# A nanobody against the response regulator rcp1

The nanobody covers two helical stretches and their adjoining loops on rcp1, a response regulator from Cytophagales. This surface mixes hydrophobic side chains with polar and charged ones.

Target sequence: MKQIIYLVDDDEDDCYLAQRALHPEANCDFSVFSDGHALINYLVTHPAAPLPTLVLLDLNMPLLNGFETLRMLKANPEWATIPVVILTTSDHPDDRTRSYALGADAFLTKPADYRSLNEVLASVSNCWRSVLEQSHNV

Starting nanobody: QWQLVESGGGLVQAGGSLRLSCTASGFTVSTEAMGWYRQTAGNEREWVAFIYHGDMTYYADSVKGRFTISRDNAKNTVYLQMNSLKPEDTAVYYCAAIRDDIVSYSWGQGTPVTVSS

Computed backbone of the complex, before any changes:
Amino acid sequence: MKQIIYLVDDDEDDCYLAQRALHPEANCDFSVFSDGHALINYLVTHPAAPLPTLVLLDLNMPLLNGFETLRMLKANPEWATIPVVILTTSDHPDDRTRSYALGADAFLTKPADYRSLNEVLASVSNCWRSVLEQSHNV
Amino acid sequence: QWQLVESGGGLVQAGGSLRLSCTASGFTVSTEAMGWYRQTAGNEREWVAFIYHGDMTYYADSVKGRFTISRDNAKNTVYLQMNSLKPEDTAVYYCAAIRDDIVSYSWGQGTPVTVSS
């Protein structure tokens, strides 16, 4: 089954690393949105396009933050069933609690290094393969 | 080039109403996501309301039920109707438009609103 992944994050380095870590042979569509308004605008202007099978959502974005974006997604009946995983540098307990109250399906803290980020991504989607799995045939 | 000009700000007593206008040039308001932010001294701009394609609208919790965003495509203008104003609504209000193709923002110069108690 083809996976359609949306990453919503204003950090260009994290977006680049996530895209670079995609398994090259995976049947995945991967799109990046630099803030919540960009995501919402795309959804409303492309109603015939298939919905994402997963949204990875940063909390700390300028202009429209991740909590506001999550609330907008869950308030719309057409989008409320989209799985949303928070992927953010925040480790505040209140951010986790608020995210789940707004309807997040998971809350993951971004690690600082590339290999750890790859492992976190691999834990939520087959579009990313664990670094350990990638090296097992050597 | 894209330009946004806000108007309609001013002084109003608590409980009163104002209508802000944002007239666009260089692009058509019907094709772009547009909205309003506000800013108080020493703070970051705060999102207020946005209107997307197909007139889908969203509001910050602090203004929901009191503020209404709309657009008039014939006048190439977006409005913010602000009712039941509170002193906490005192801010400079900025119109914003998102450029779809590069995901960047165009901003107006701002229109000050003061709500006295």

Numbering is sequential along each chain and follows no antibody scheme. At the start, binder residues Y37, F50, Y52, I98 and Y105 surround target H37, while binder W47 lies against target L64, E68 and M72. The structures and binding effects described here are a prediction model's informed guesses, and none is measured. Each step modifies the running best, initially the starting nanobody, and only predicted improvements are carried forward.

## Step 1. I102S

Versus the running best, the I102S variant is probably an equally good binder. This CDR3 isoleucine has no stable contact with the target, and serine only grazes target A38, so little changes at the interface.

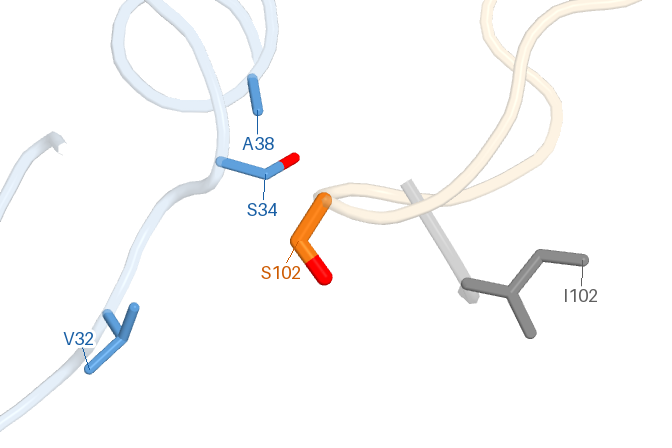
I102S near target V32, S34 and A38, with the old binder laid onto the new pose, the old side chain gray, the new one orange and target residues blue. Each close-up shows one of several predicted models, with close polar atoms joined by dashes; the description keeps to bonds found in a majority of the models.

## Step 2. Y52F

The Y52F variant is predicted to bind less strongly than the running best. In CDR2, Y52 hydrogen-bonds to target H37 and lies against H37, I40 and N41. Phenylalanine lacks the hydroxyl for that bond, a plausible cause, although the variant's pose is uncertain.

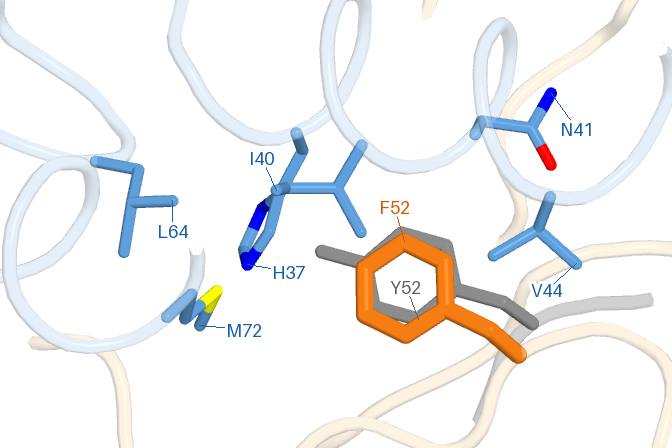
Y52F with target H37, I40, N41 and V44.

## Step 3. Y58F

With Y58F introduced, predicted affinity holds steady. Either ring at this CDR2 position rests on target M72, suggesting that the hydroxyl adds little in this design.

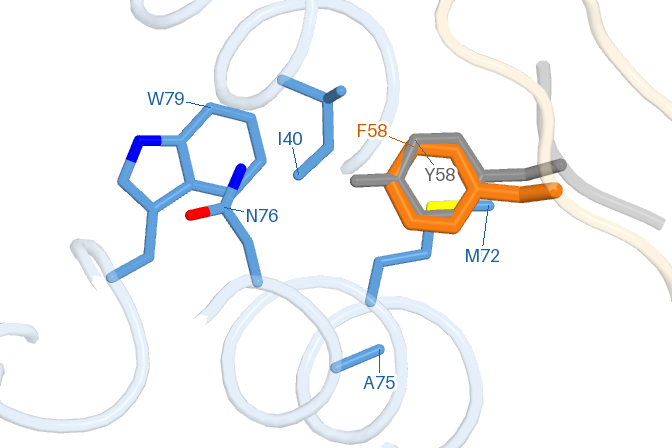
Y58F with target M72, A75, N76 and W79.

## Step 4. Y105F

Compared with the running best, Y105F is expected to be the weaker binder. Y105 in CDR3 contacts target H37 and L63 and hydrogen-bonds to D35. The variant cannot be placed reliably, but losing a donor to that carboxylate may explain the decline.

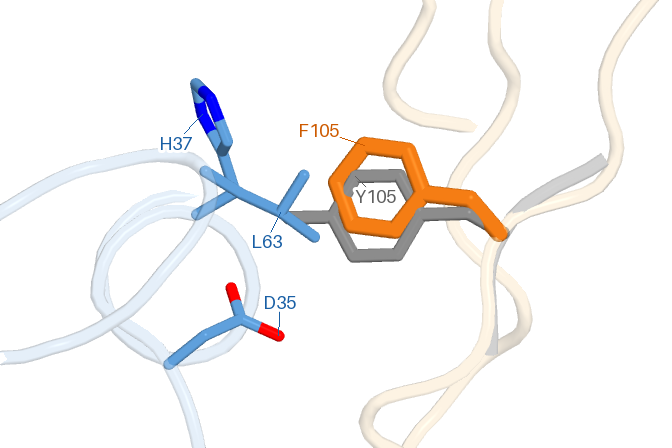
Y105F with target D35, H37 and L63.

## Step 5. Y52L

In the model, Y52L seems to bind far less strongly than the running best. No dependable pose emerges. Leucine lacks both the hydroxyl and the flat ring that meet target H37, and its larger penalty relative to phenylalanine suggests that both matter.

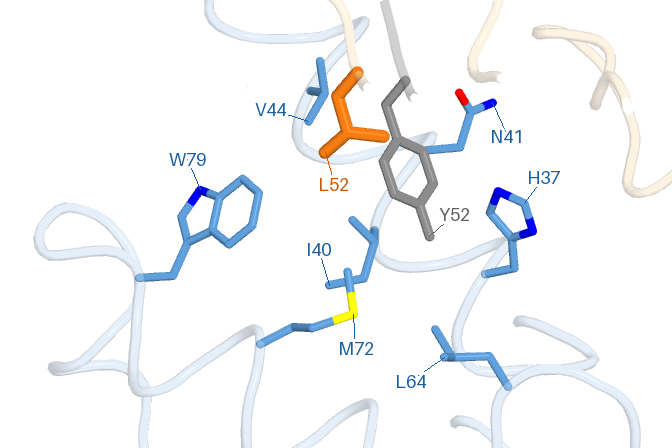
Y52L with target H37, I40, N41 and V44.

## Step 6. A33Y and Y58S

With A33Y and Y58S introduced, computed affinity falls sharply. Beforehand, A33 in CDR1 just reaches target N41 and Y58 covers target M72; afterward the pose is unresolved. Tyrosine might crowd the first site, or serine leave the second uncovered, but the effects cannot be separated.

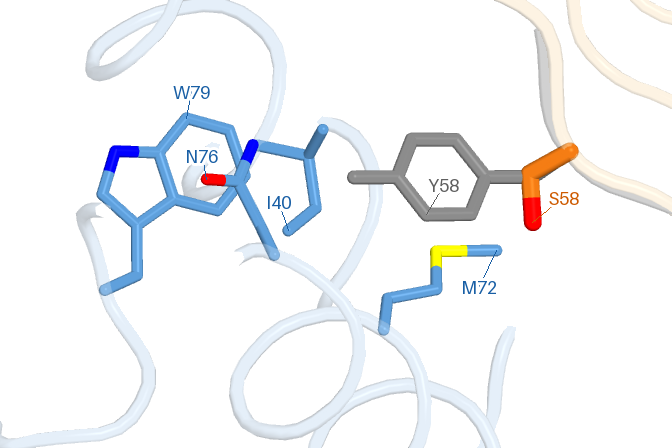
Y58S near target I40, M72, N76 and W79, with the variant laid onto the earlier design's pose.

## Step 7. H53T

Versus the running best, H53T is predicted to be an equally good binder. H53 in CDR2 leans on target T45, whereas threonine only brushes V44 and T45. The histidine's contact therefore appears dispensable.

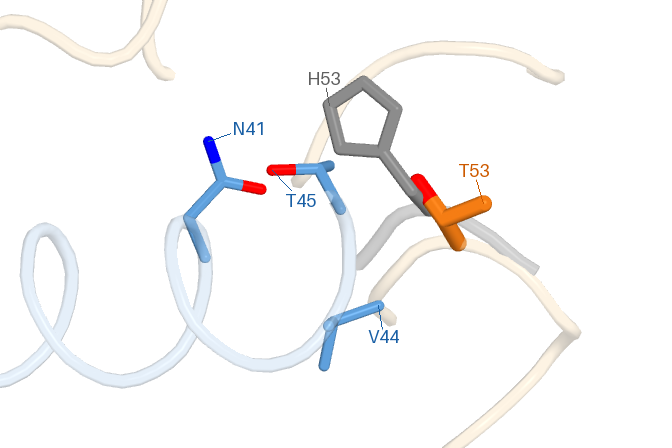
H53T with target N41, V44 and T45.

## Step 8. H53P

The H53P variant is modelled as binding more strongly than the running best, and it is carried forward. Contact shifts from target T45 to V44. Proline's nonpolar ring suits a valine neighbor, and its restricted backbone may steady CDR2 in a way that histidine and threonine do not.

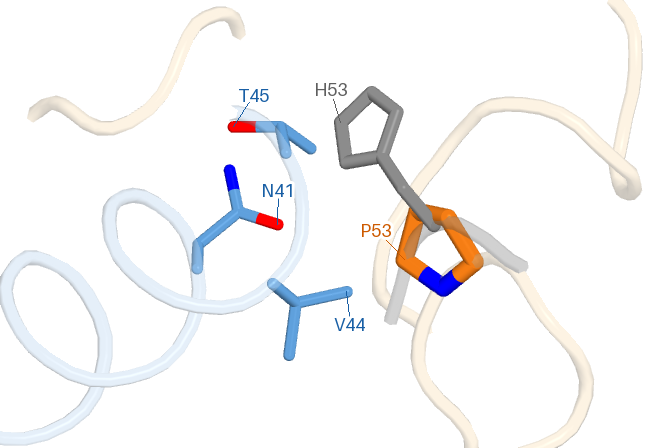
H53P with target N41, V44 and T45.

## Step 9. I98L

With I98L introduced, predicted affinity rises greatly, and the mutation is kept. This CDR3 residue retains contact with target H37 and now reaches N41, while binder W47 also comes against H37. Since the two side chains are isomers, the gain probably reflects shape: leucine branches farther from the backbone.

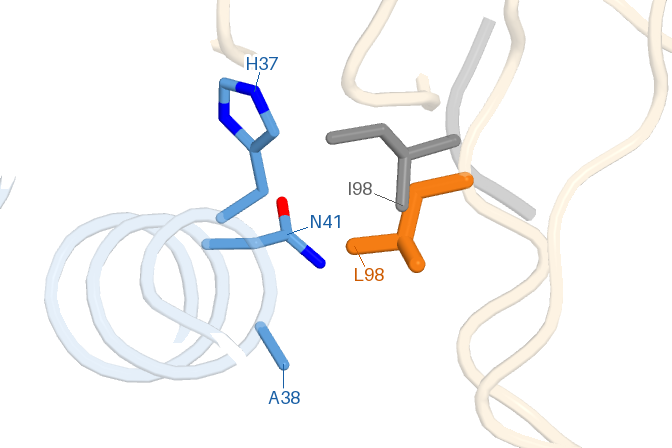
I98L with target H37, A38 and N41.

## Step 10. I102S

Against a running best that now carries P53 and L98, I102S is predicted to be the stronger binder and is retained. Isoleucine still lacks a stable partner, and serine only skims target S34 and A38. These faint contacts do not explain why the outcome differs from step 1.

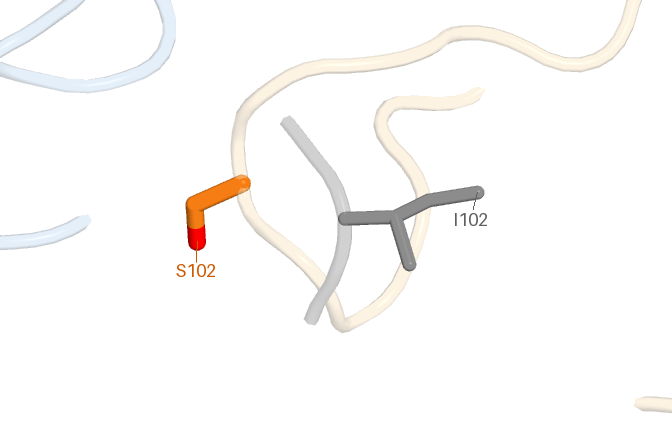
I102S with the old binder laid onto the new pose and no target residue near enough to draw.

## Step 11. Y52W

The Y52W variant is expected to bind much less strongly than the running best. Tryptophan keeps a hydrogen bond to target H37 and contacts with I40, N41 and V44. However, binder Y37 loses its bond to the target L63 backbone, and binder P53 and Y105 lose their packing against target T45 and H37, respectively. The larger ring seems to fit at its neighbors' expense.

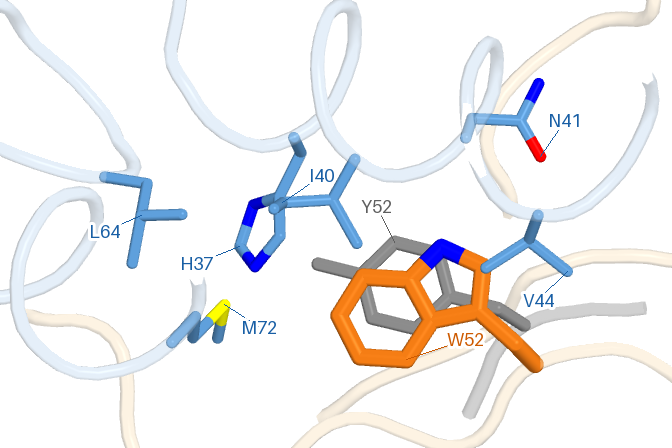
Y52W with target H37, I40, N41 and V44.

## Step 12. Y52G

With Y52G introduced, modelled affinity drops steeply. Glycine has no side chain to bond with target H37 or cover I40, N41 and V44. It may also loosen CDR2, though no trustworthy pose is available to show this.

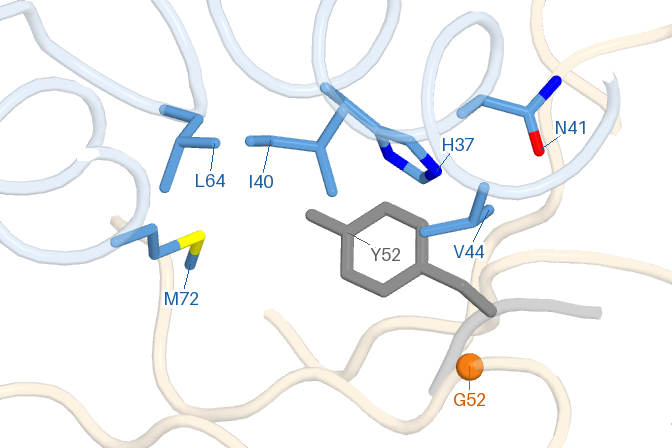
Y52G with target H37, I40, N41 and V44.

## Step 13. F50Y

Versus the running best, F50Y is predicted to be the weaker binder. Both rings at this CDR2 position sit against target H37, so the contacts offer no explanation. The added hydroxyl may have to shed water without finding a bonding partner.

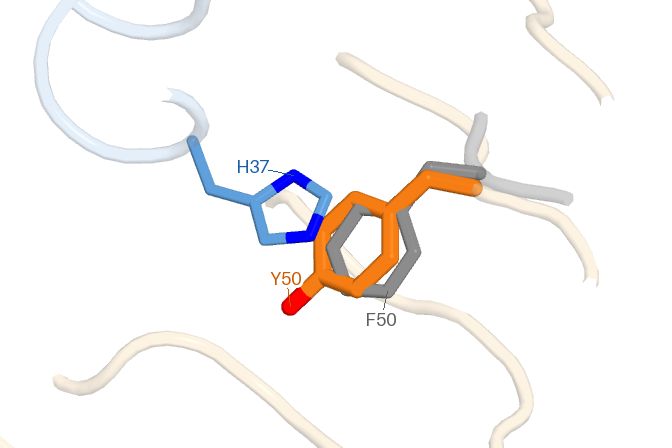
F50Y with target H37.

## Step 14. Y58M and L98F

The variant with Y58M and L98F is computed to bind less strongly than the running best. Methionine preserves contact with target M72. Position 98, by now against target A38 and N41, trades N41 for H37, and binder A33 also loses N41. Poorer coverage of N41 or loss of the ring at 58 could be responsible, as neither mutation is tried alone.

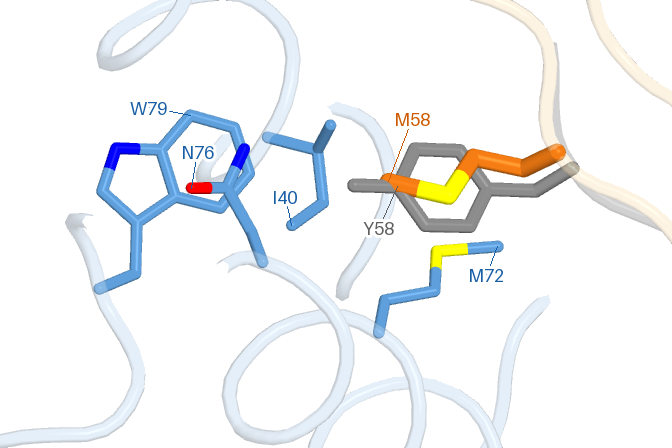
Y58M with target I40, M72, N76 and W79.

## Step 15. T31N and M56L

With T31N and M56L introduced, predicted affinity rises, and both are carried forward. Position 31 in CDR1 has no lasting target contact before or after. In CDR2, L56 keeps methionine's contact with target W79 but gives up V44, which binder P53 regains. Leucine may let this hydrophobic patch be shared more snugly, though a contribution from T31N cannot be excluded.

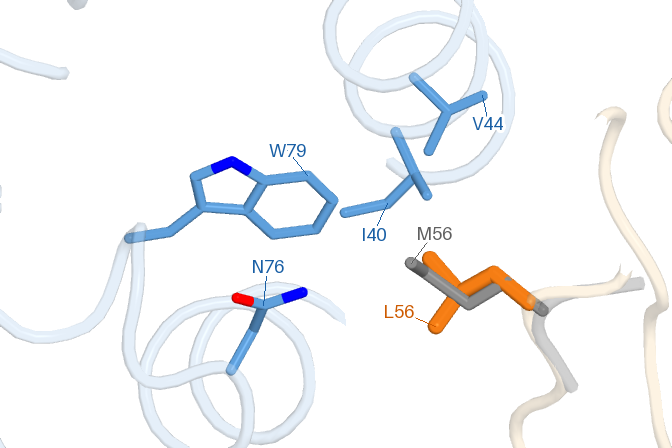
M56L with target I40, V44, N76 and W79.

## Step 16. L56N

Relative to the running best, L56N is expected to be the weaker binder. Asparagine meets target V44 in place of W79, binder P53 loses V44, and binder Y58 loses the hydrogen bond it now makes to the target M72 backbone. A polar amide probably suits this patch less well than leucine does.

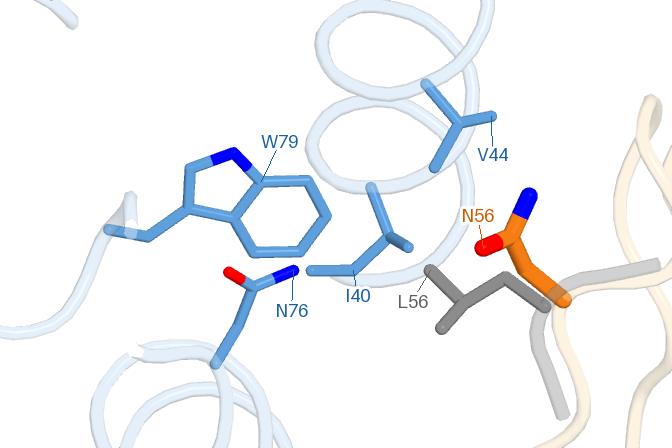
L56N with target I40, V44, N76 and W79.

## Step 17. Y52V

In the model, Y52V seems to bind far less strongly than the running best. Valine touches target V44 but abandons H37, I40 and N41. Binder Y37 and Y58 lose their bonds to the target backbone, and binder L56 parts from target W79, suggesting that Y52 helps seat the wider interface.

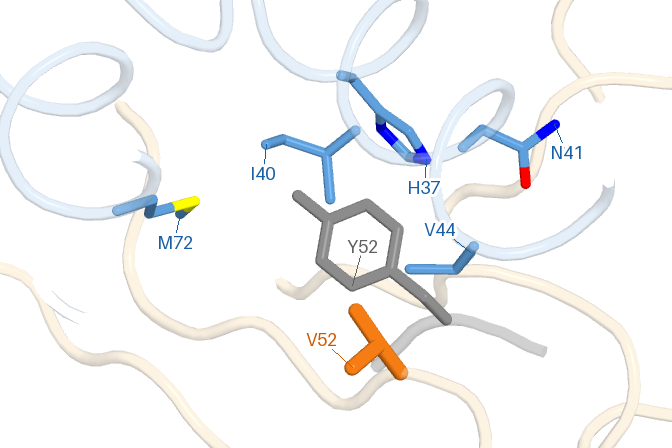
Y52V with target H37, I40, N41 and V44.

## Step 18. Y58I

With Y58I introduced, computed affinity falls. Isoleucine contacts target L64 and M72 but cannot hydrogen-bond to the M72 backbone, while binder W47 and P53 lose target M72 and V44, respectively. Because phenylalanine is tolerated in step 3, albeit in an earlier design, the missing ring may matter more than the missing bond.

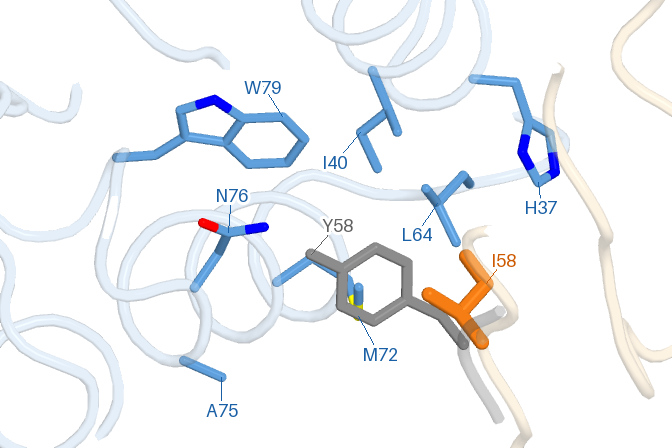
Y58I with target L64, M72, N76 and W79.

## What the target asks of a binder

The best design overall comes from step 15. It carries T31N, H53P, M56L, I98L and I102S, has a confidently modelled interface, and is predicted to bind far more strongly than the start.

Final sequence: QWQLVESGGGLVQAGGSLRLSCTASGFTVSNEAMGWYRQTAGNEREWVAFIYPGDLTYYADSVKGRFTISRDNAKNTVYLQMNSLKPEDTAVYYCAALRDDSVSYSWGQGTPVTVSS

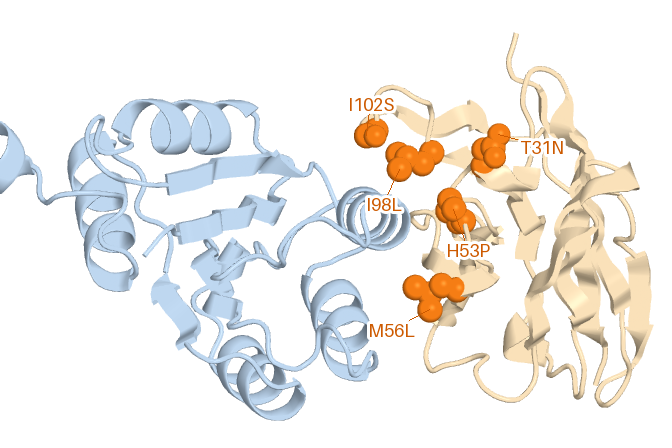
The final complex, with the target pale blue, the binder pale orange and side chains that differ from the start as orange spheres.

The predictions favor a closely fitted enclosure around target H37. Binder position 52 calls for tyrosine: phenylalanine is worse, and leucine, valine, glycine and tryptophan are far worse. Nearby, leucine is strongly preferred to isoleucine at 98. Hydroxyls appear useful where they have partners, so tyrosine is favored at 105, facing target D35, but phenylalanine at 50.

Over target V44, M72 and W79, the predictions favor proline at binder position 53, a nonpolar residue such as leucine at 56, and an aromatic ring at 58. The binder's framework completes the interface, with Y37 and W107 on target L63, W47 on L64 and M72, and D61 in a salt bridge with R71, although these positions are never varied. The changes to avoid, on these predictions, are resizing Y52, removing the hydroxyl at 52 or 105, adding one at 50, putting a polar amide at 56 and giving up the ring at 58.